# Editing a minibinder against endoribonuclease YbeY

The target was endoribonuclease YbeY: MSVNIQIATKSDEVPRPEDIRRWAEHALDLCAEEMAMTVRVVGIEEGTELNERWRKGTGPTNVLAFCIDDLEISPPLLGDVVICAPVVDMEAHRDGKVANAHWAHLVIHGTLHLLGYNHVDPIDAEKMEQLERELLHDLRYPDPYI

The starting minibinder was: MILKISKKSFEKLKEAAGEKLDDFVTEIDDDNVYLSVDKEPGETLLDFLSSVFSKKSLFKPKVV

This is the structural model for those sequences.
């Protein structure tokens, strides 16, 4: 697996790149073949710009996934997961979650989107959420949906 | 790591990424182009593609 880590923010509360890579690789290990992706950690300004431009949202969101489609490339180049560190840290503090547990969930969540999972309808959402629970359990993190 | 990409897909990628993509090519055969991911410290193919693709329509953002 090839997980490229980009830290594009000055936040002191960003997990170690080694931990982010481990979380993404754990989700990628669902697939038998080697794959490539990027995790980019950003601040409020870039997170807001990307969310407003690509999802037409207001302000930043916790995680965005940018998939590459329709390339005949081996090993597959999946795309980018972009995580807005201030939003994730605020959510963890607000909800009383261990910071690394919340980060691990969102890294895995974004990676599963690059792998083609979605949660648009209830059946797909339950399938994706159950897989997230299993992957986090393997990493010794609690169920994020309790 | 070496990425093997069809010539058709390479042309698509080059339209989005520009001529600097050629700097990563290590081999070309009849059907495929081969790209090196690890060129130099701090100058990987993945870094280059991420810097270009956040601004191009080749990506399809998904609802998260």

Every structure and outcome below was predicted by computation, and none was measured in a binding experiment.

Round 1. K39P replaced a binder loop lysine that had no consistent contact with the target. The calculation favored the edit, and it entered the baseline, the running best design. Proline made no lasting contact either, so the interface did not explain the gain, though a stiffer loop may have steadied the fold.

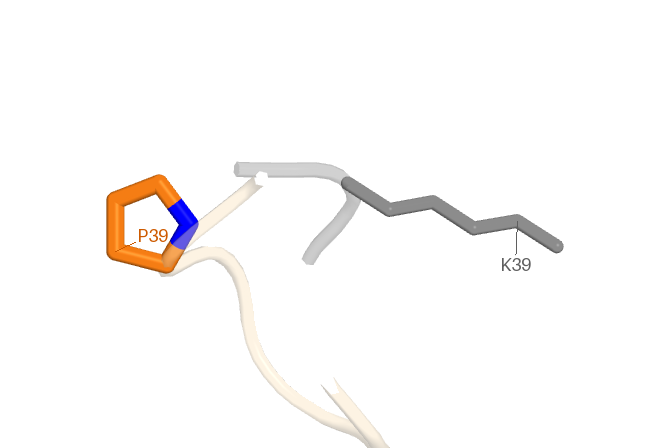
K39P is shown with the old side chain gray and the new one orange; target residues, blue in close-ups, are too distant to appear. Only one of the repeated predictions is pictured each time, with dashes for its possible hydrogen bonds; only those that persist from model to model count as bonds in the text.

Round 2. L46Y+S50F+P61I changed the binder's third helix, where L46 touched target N4 and S50 met target T38 and D80, and its tail loop, where P61 lay against target W54 and F66. The variant ranked lower and was dropped. Y46 added target L77, F50 pressed on target R40, D80 and V82, and I61 lost W54. Trading serine's hydrogen bond to D80 for a nonpolar ring may have contributed.

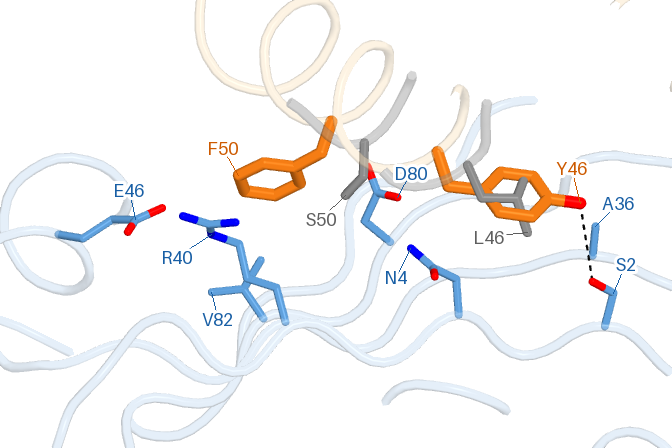
L46Y+S50F is shown with target N4, R40, D80 and V82.

Round 3. L3Q put a polar side chain in the binder's first strand, where leucine rested on target I73 and P75. It was predicted to be harmless, with no gain, and the baseline stayed. Glutamine kept those neighbors and reached target L77, but the binder shifted and its S6 lost a backbone hydrogen bond to target E72. Gains and losses perhaps cancelled.

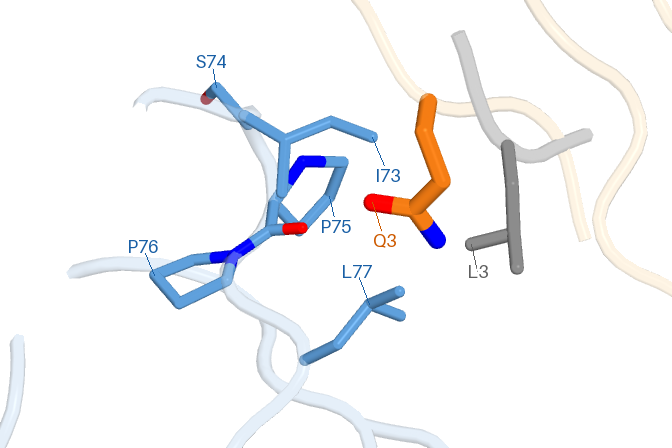
L3Q is shown beside target I73, P75 and L77.

Round 4. M1E+S54R+S57G altered the binder's first residue, which touched target S2 and P75, along with helical S54 and loop S57, which both met target W54. The ranking hardly moved, and nothing was kept. E1 turned to the target's own M1, and G57 nearly left W54. R54 formed salt bridges with target E46 and D80, possibly offset by repulsion from target R40.

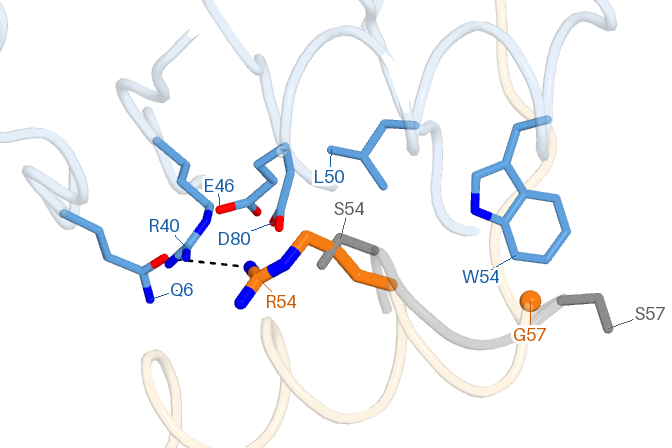
S54R+S57G is shown with target R40, E46, W54 and D80.

Round 5. S54R+S57G+P61I changed binder residues that all contacted target W54, with P61 also touching target F66. By the model, binding was about as likely as before, so the baseline stood. R54 again bridged to target E46 and D80 near R40, G57 only grazed W54, and I61 added target R55. The extra contacts brought no evident net benefit.

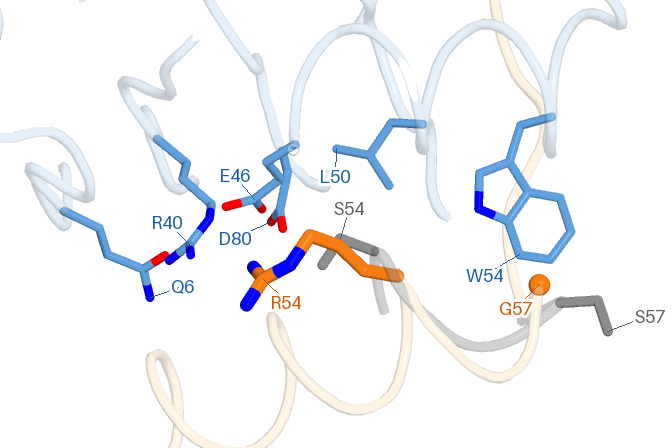
S54R+S57G is shown among target R40, E46, L50, W54 and D80.

Round 6. L49F enlarged a residue of the binder's third helix that only brushed target L77. The calculation strongly disfavored it, and it was discarded. The binder could no longer be placed reliably, leaving no new contacts to interpret. The ring may have disturbed the helix's packing within the binder.

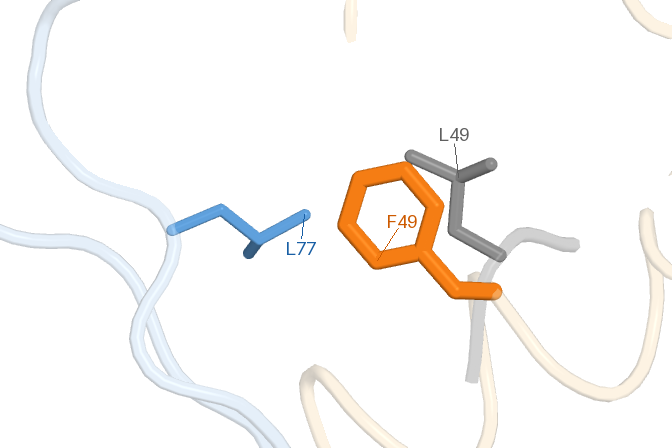
L49F is overlaid on the baseline pose beside target L77.

Round 7. S57F+L58H+F59Q rewrote part of the binder's tail. S57 had touched target W54, L58 had no regular partner, and F59 lay on target F66, C67 and I68. The variant was expected to be a weaker binder and was set aside. F57 and H58 skimmed W54, while Q59 settled against it. Removing the aromatic ring from its hydrophobic patch probably loosened the tail, where binder K62 also lost hydrogen bonds.

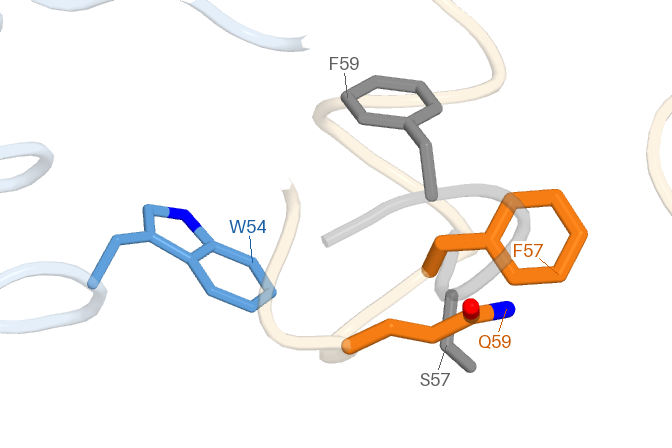
S57F+F59Q is shown near target W54.

Round 8. L46P placed proline in the binder's third helix, where leucine contacted target N4. The design ranked far lower and was not kept. No dependable binding arrangement emerged. Proline lacks an amide hydrogen and restricts the backbone, so it may have distorted this helix.

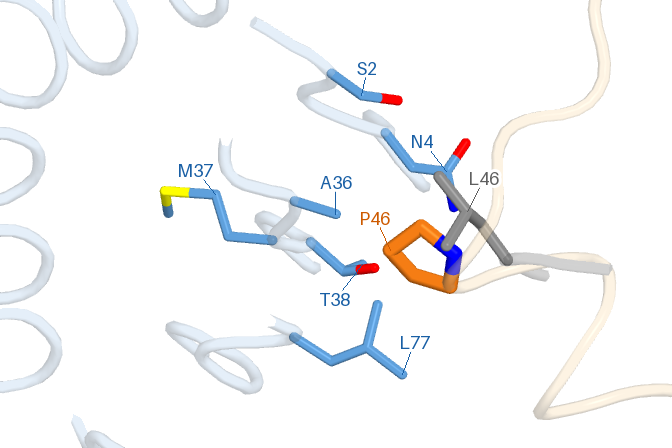
L46P is shown with target S2, N4, T38 and L77.

Round 9. M1I exchanged the binder's terminal methionine, which lay against target S2 and P75. The edit was predicted to be harmful, and methionine stayed. Isoleucine lost P75 and scarcely reached S2, suggesting that the shorter, branched chain fitted less well.

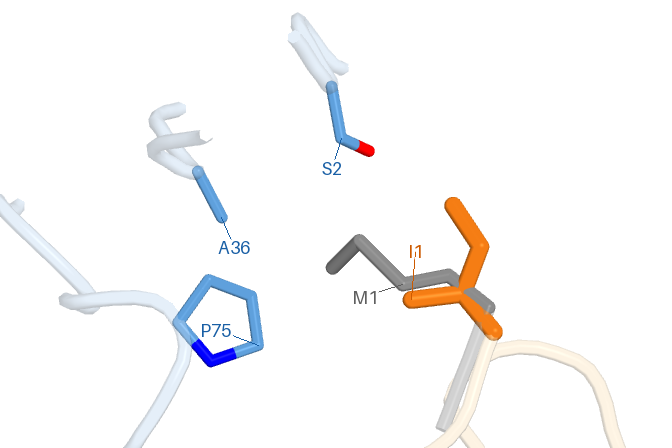
M1I is shown beside target S2, A36 and P75.

Round 10. S6Y+S9N+P61M replaced binder serines in the first strand and first helix, both hydrogen-bonded to target E72, and the proline against target W54 and F66. The model rated binding less likely, leaving the baseline unchanged. Y6 touched E72 without hydrogen bonding, N9 bonded to the backbone of target L71 instead, and M61 lost W54. The looser hold on E72 was a plausible cause, though not an isolated one.

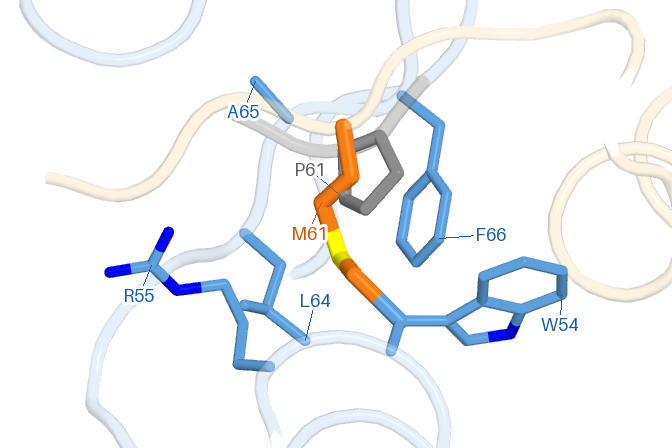
P61M is shown with target W54, R55 and F66.

Round 11. F53L+F59P+K62I removed binder rings that contacted target I68 and L77 (F53) and F66 through I68 (F59), plus a lysine hydrogen-bonded to the backbones of target A65 and H113. The combination was disfavored by the calculation and dropped. L53 hardly reached I68, P59 kept only F66, and I62 merely leaned on H113. Reduced packing and lost hydrogen bonds probably shared the blame.

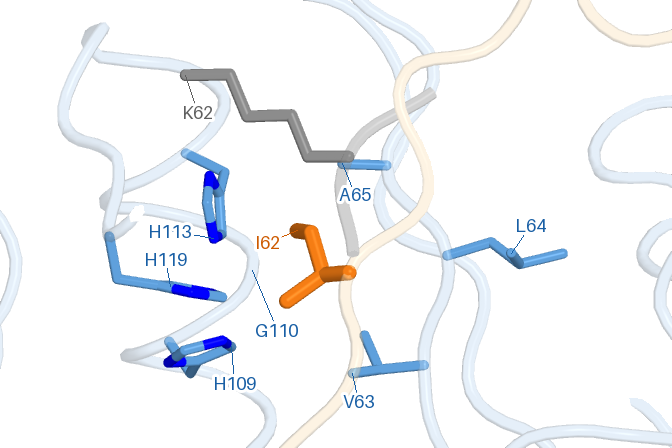
K62I is shown near target A65, H109 and H113.

Round 12. S50N lengthened the binder's helical serine that touched target T38 and hydrogen-bonded to target D80. A much weaker binder was expected, so serine remained. The model found no convincing placement. Since asparagine is also polar, the site may have lacked room for it.

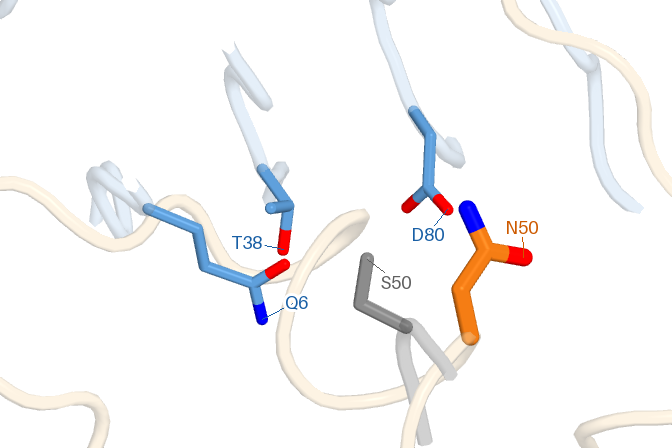
S50N is overlaid on the baseline pose with target Q6, T38 and D80.

Round 13. K62R preserved the charge of the binder's tail residue that met target A65, C67 and H113. It was predicted to be very harmful and was rejected. The binder's position became uncertain, so contacts offered no explanation. Arginine's broad end may not have fitted where lysine's compact amine did.

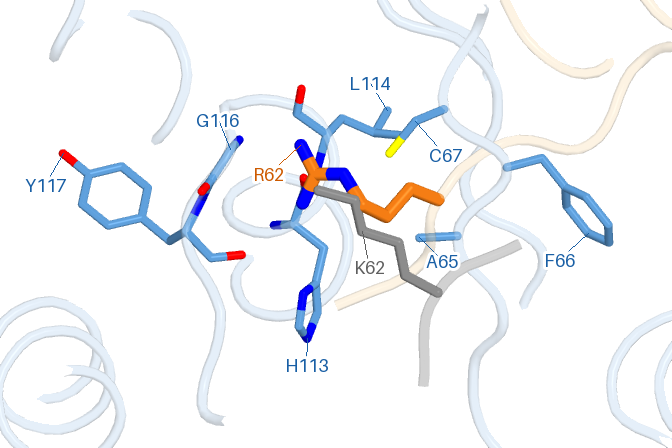
K62R is overlaid on the baseline pose with target A65, C67 and H113.

Round 14. S9A+S50G+V64A trimmed binder side chains that met target L71 and E72 (S9), T38 and D80 (S50), and V63, L64 and H109 (V64). The variant ranked far below the baseline and was discarded. No reliable complex was predicted. Lost hydroxyls, lost packing or a helix loosened by glycine could each have mattered.

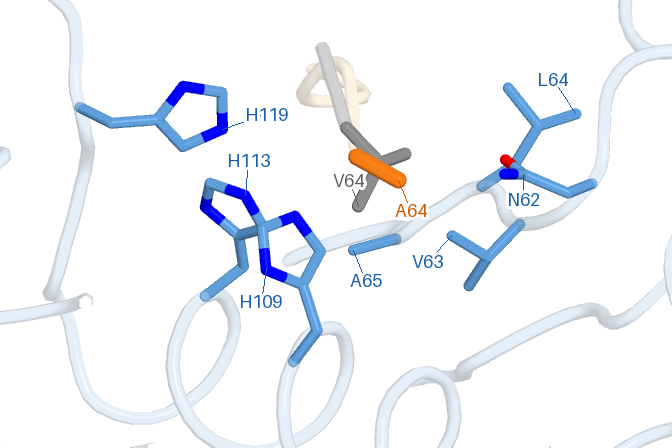
V64A is shown among target V63, L64, H109 and H113.

Round 15. S9P+L46D+V63I changed binder S9, beside target L71 and E72; binder L46, against target N4; and binder V63, whose backbone bonded to target H113. By the model, the variant was far less likely to bind, and it was dropped. Its placement was unresolved. Proline in the first helix and a charge replacing leucine were both plausible causes.

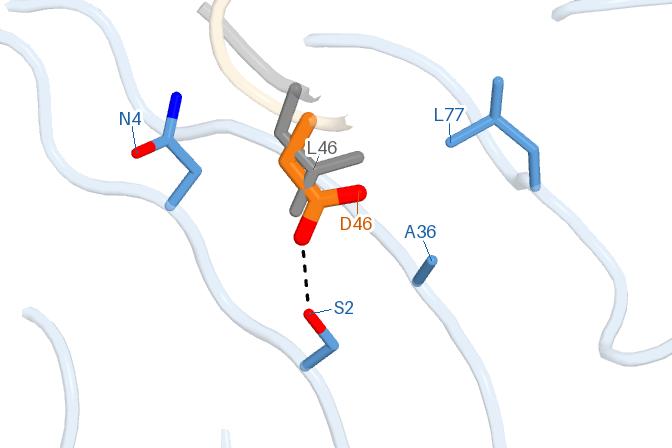
L46D is shown with target S2, N4, A36 and L77.

Round 16. L3F+S54R+P61L replaced the binder's strand leucine on target I73 and P75, its serine whose backbone bonded to target W54, and its proline on target W54 and F66. The design ranked higher and became the baseline. F3 additionally reached target A36, R54 lay along target R40 and L50 and paired with E46, and L61 kept proline's aromatic partners. Earlier combinations containing S54R had been neutral, so hydrophobic fit may have helped, but no single edit could be credited.

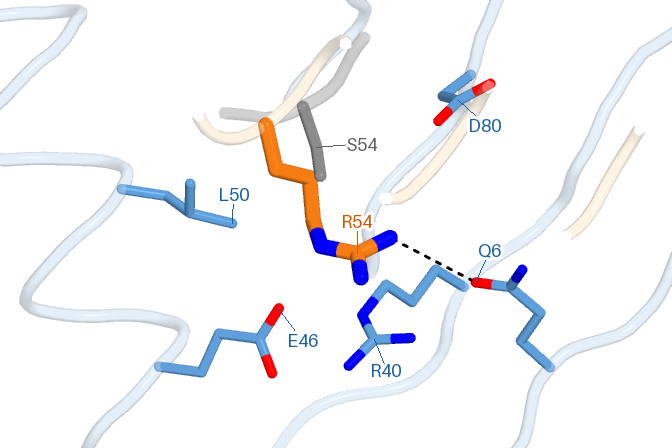
S54R is shown with target R40, E46, L50 and D80.

Round 17. S57G+L58F+V63D altered the binder's tail, where S57 touched target W54, L58 lacked a steady partner, and V63 rested on target W54, R55 and L64. The set was predicted to be helpful and was carried forward. G57 largely withdrew from W54, F58 found target L71, and D63 formed a salt bridge with R55. Binder K60 also gained a backbone hydrogen bond to target C67. Charge pairing and new packing may together have secured the tail.

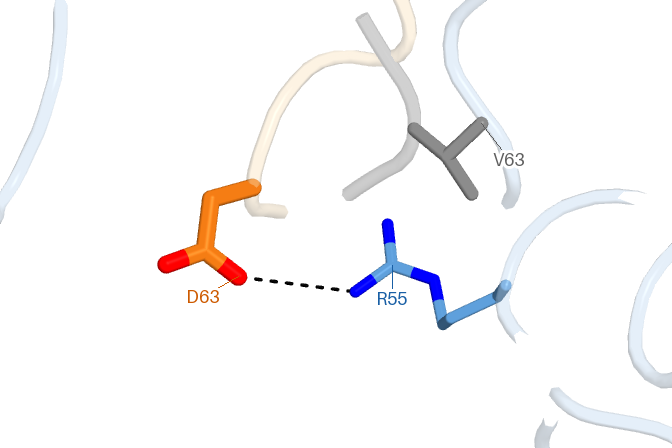
V63D is shown beside target R55.

Round 18. F3Q replaced the binder's strand phenylalanine, which covered target A36, I73 and P75. The calculation disfavored the edit, and phenylalanine stayed. Glutamine held only I73. Because glutamine had matched leucine in round 3, the ring probably suited this nonpolar patch better than either, although the backgrounds differed.

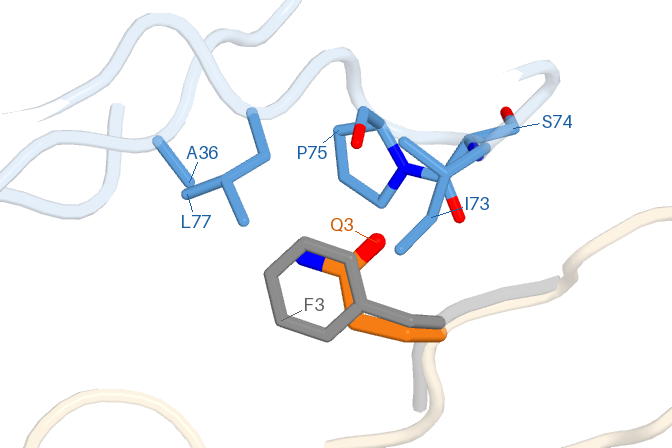
F3Q is shown with target A36, I73 and P75.

The best design came from round 17, carried L3F+K39P+S54R+S57G+L58F+P61L+V63D, and ranked far above the start, with a confidently predicted interface: MIFKISKKSFEKLKEAAGEKLDDFVTEIDDDNVYLSVDPEPGETLLDFLSSVFRKKGFFKLKDV

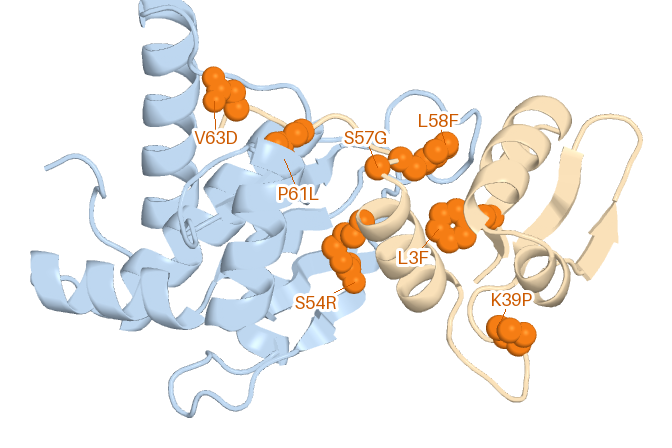
The whole final complex is shown with the target pale blue, the binder pale orange and side chains that differ from the start as orange spheres.

The predictions favored a binder that held three parts of YbeY. Along the target loop from L71 to P75, they favored an aromatic ring at binder position 3, methionine over isoleucine at 1, and hydrogen-bonding serines at 6 and 9. Against the target's strands and nearby residues, they favored an intact third helix with leucines at 46 and 49, a small hydroxyl at 50 and phenylalanine at 53, and they accommodated arginine at 54 near target E46 and D80. In the tail, they favored hydrophobic residues at 58, 59 and 61 for target L71, F66 and W54, lysine at 62, an acid at 63 facing target R55, and backbone pairing with target A65 and C67. Many of these preferences rested on combined edits.

Proline was favored at binder loop position 39, away from the target. The changes to avoid, by the model, were proline in the contacting helices, larger side chains at 49 or 50, arginine at 62, and loss of the rings at 3 or 59.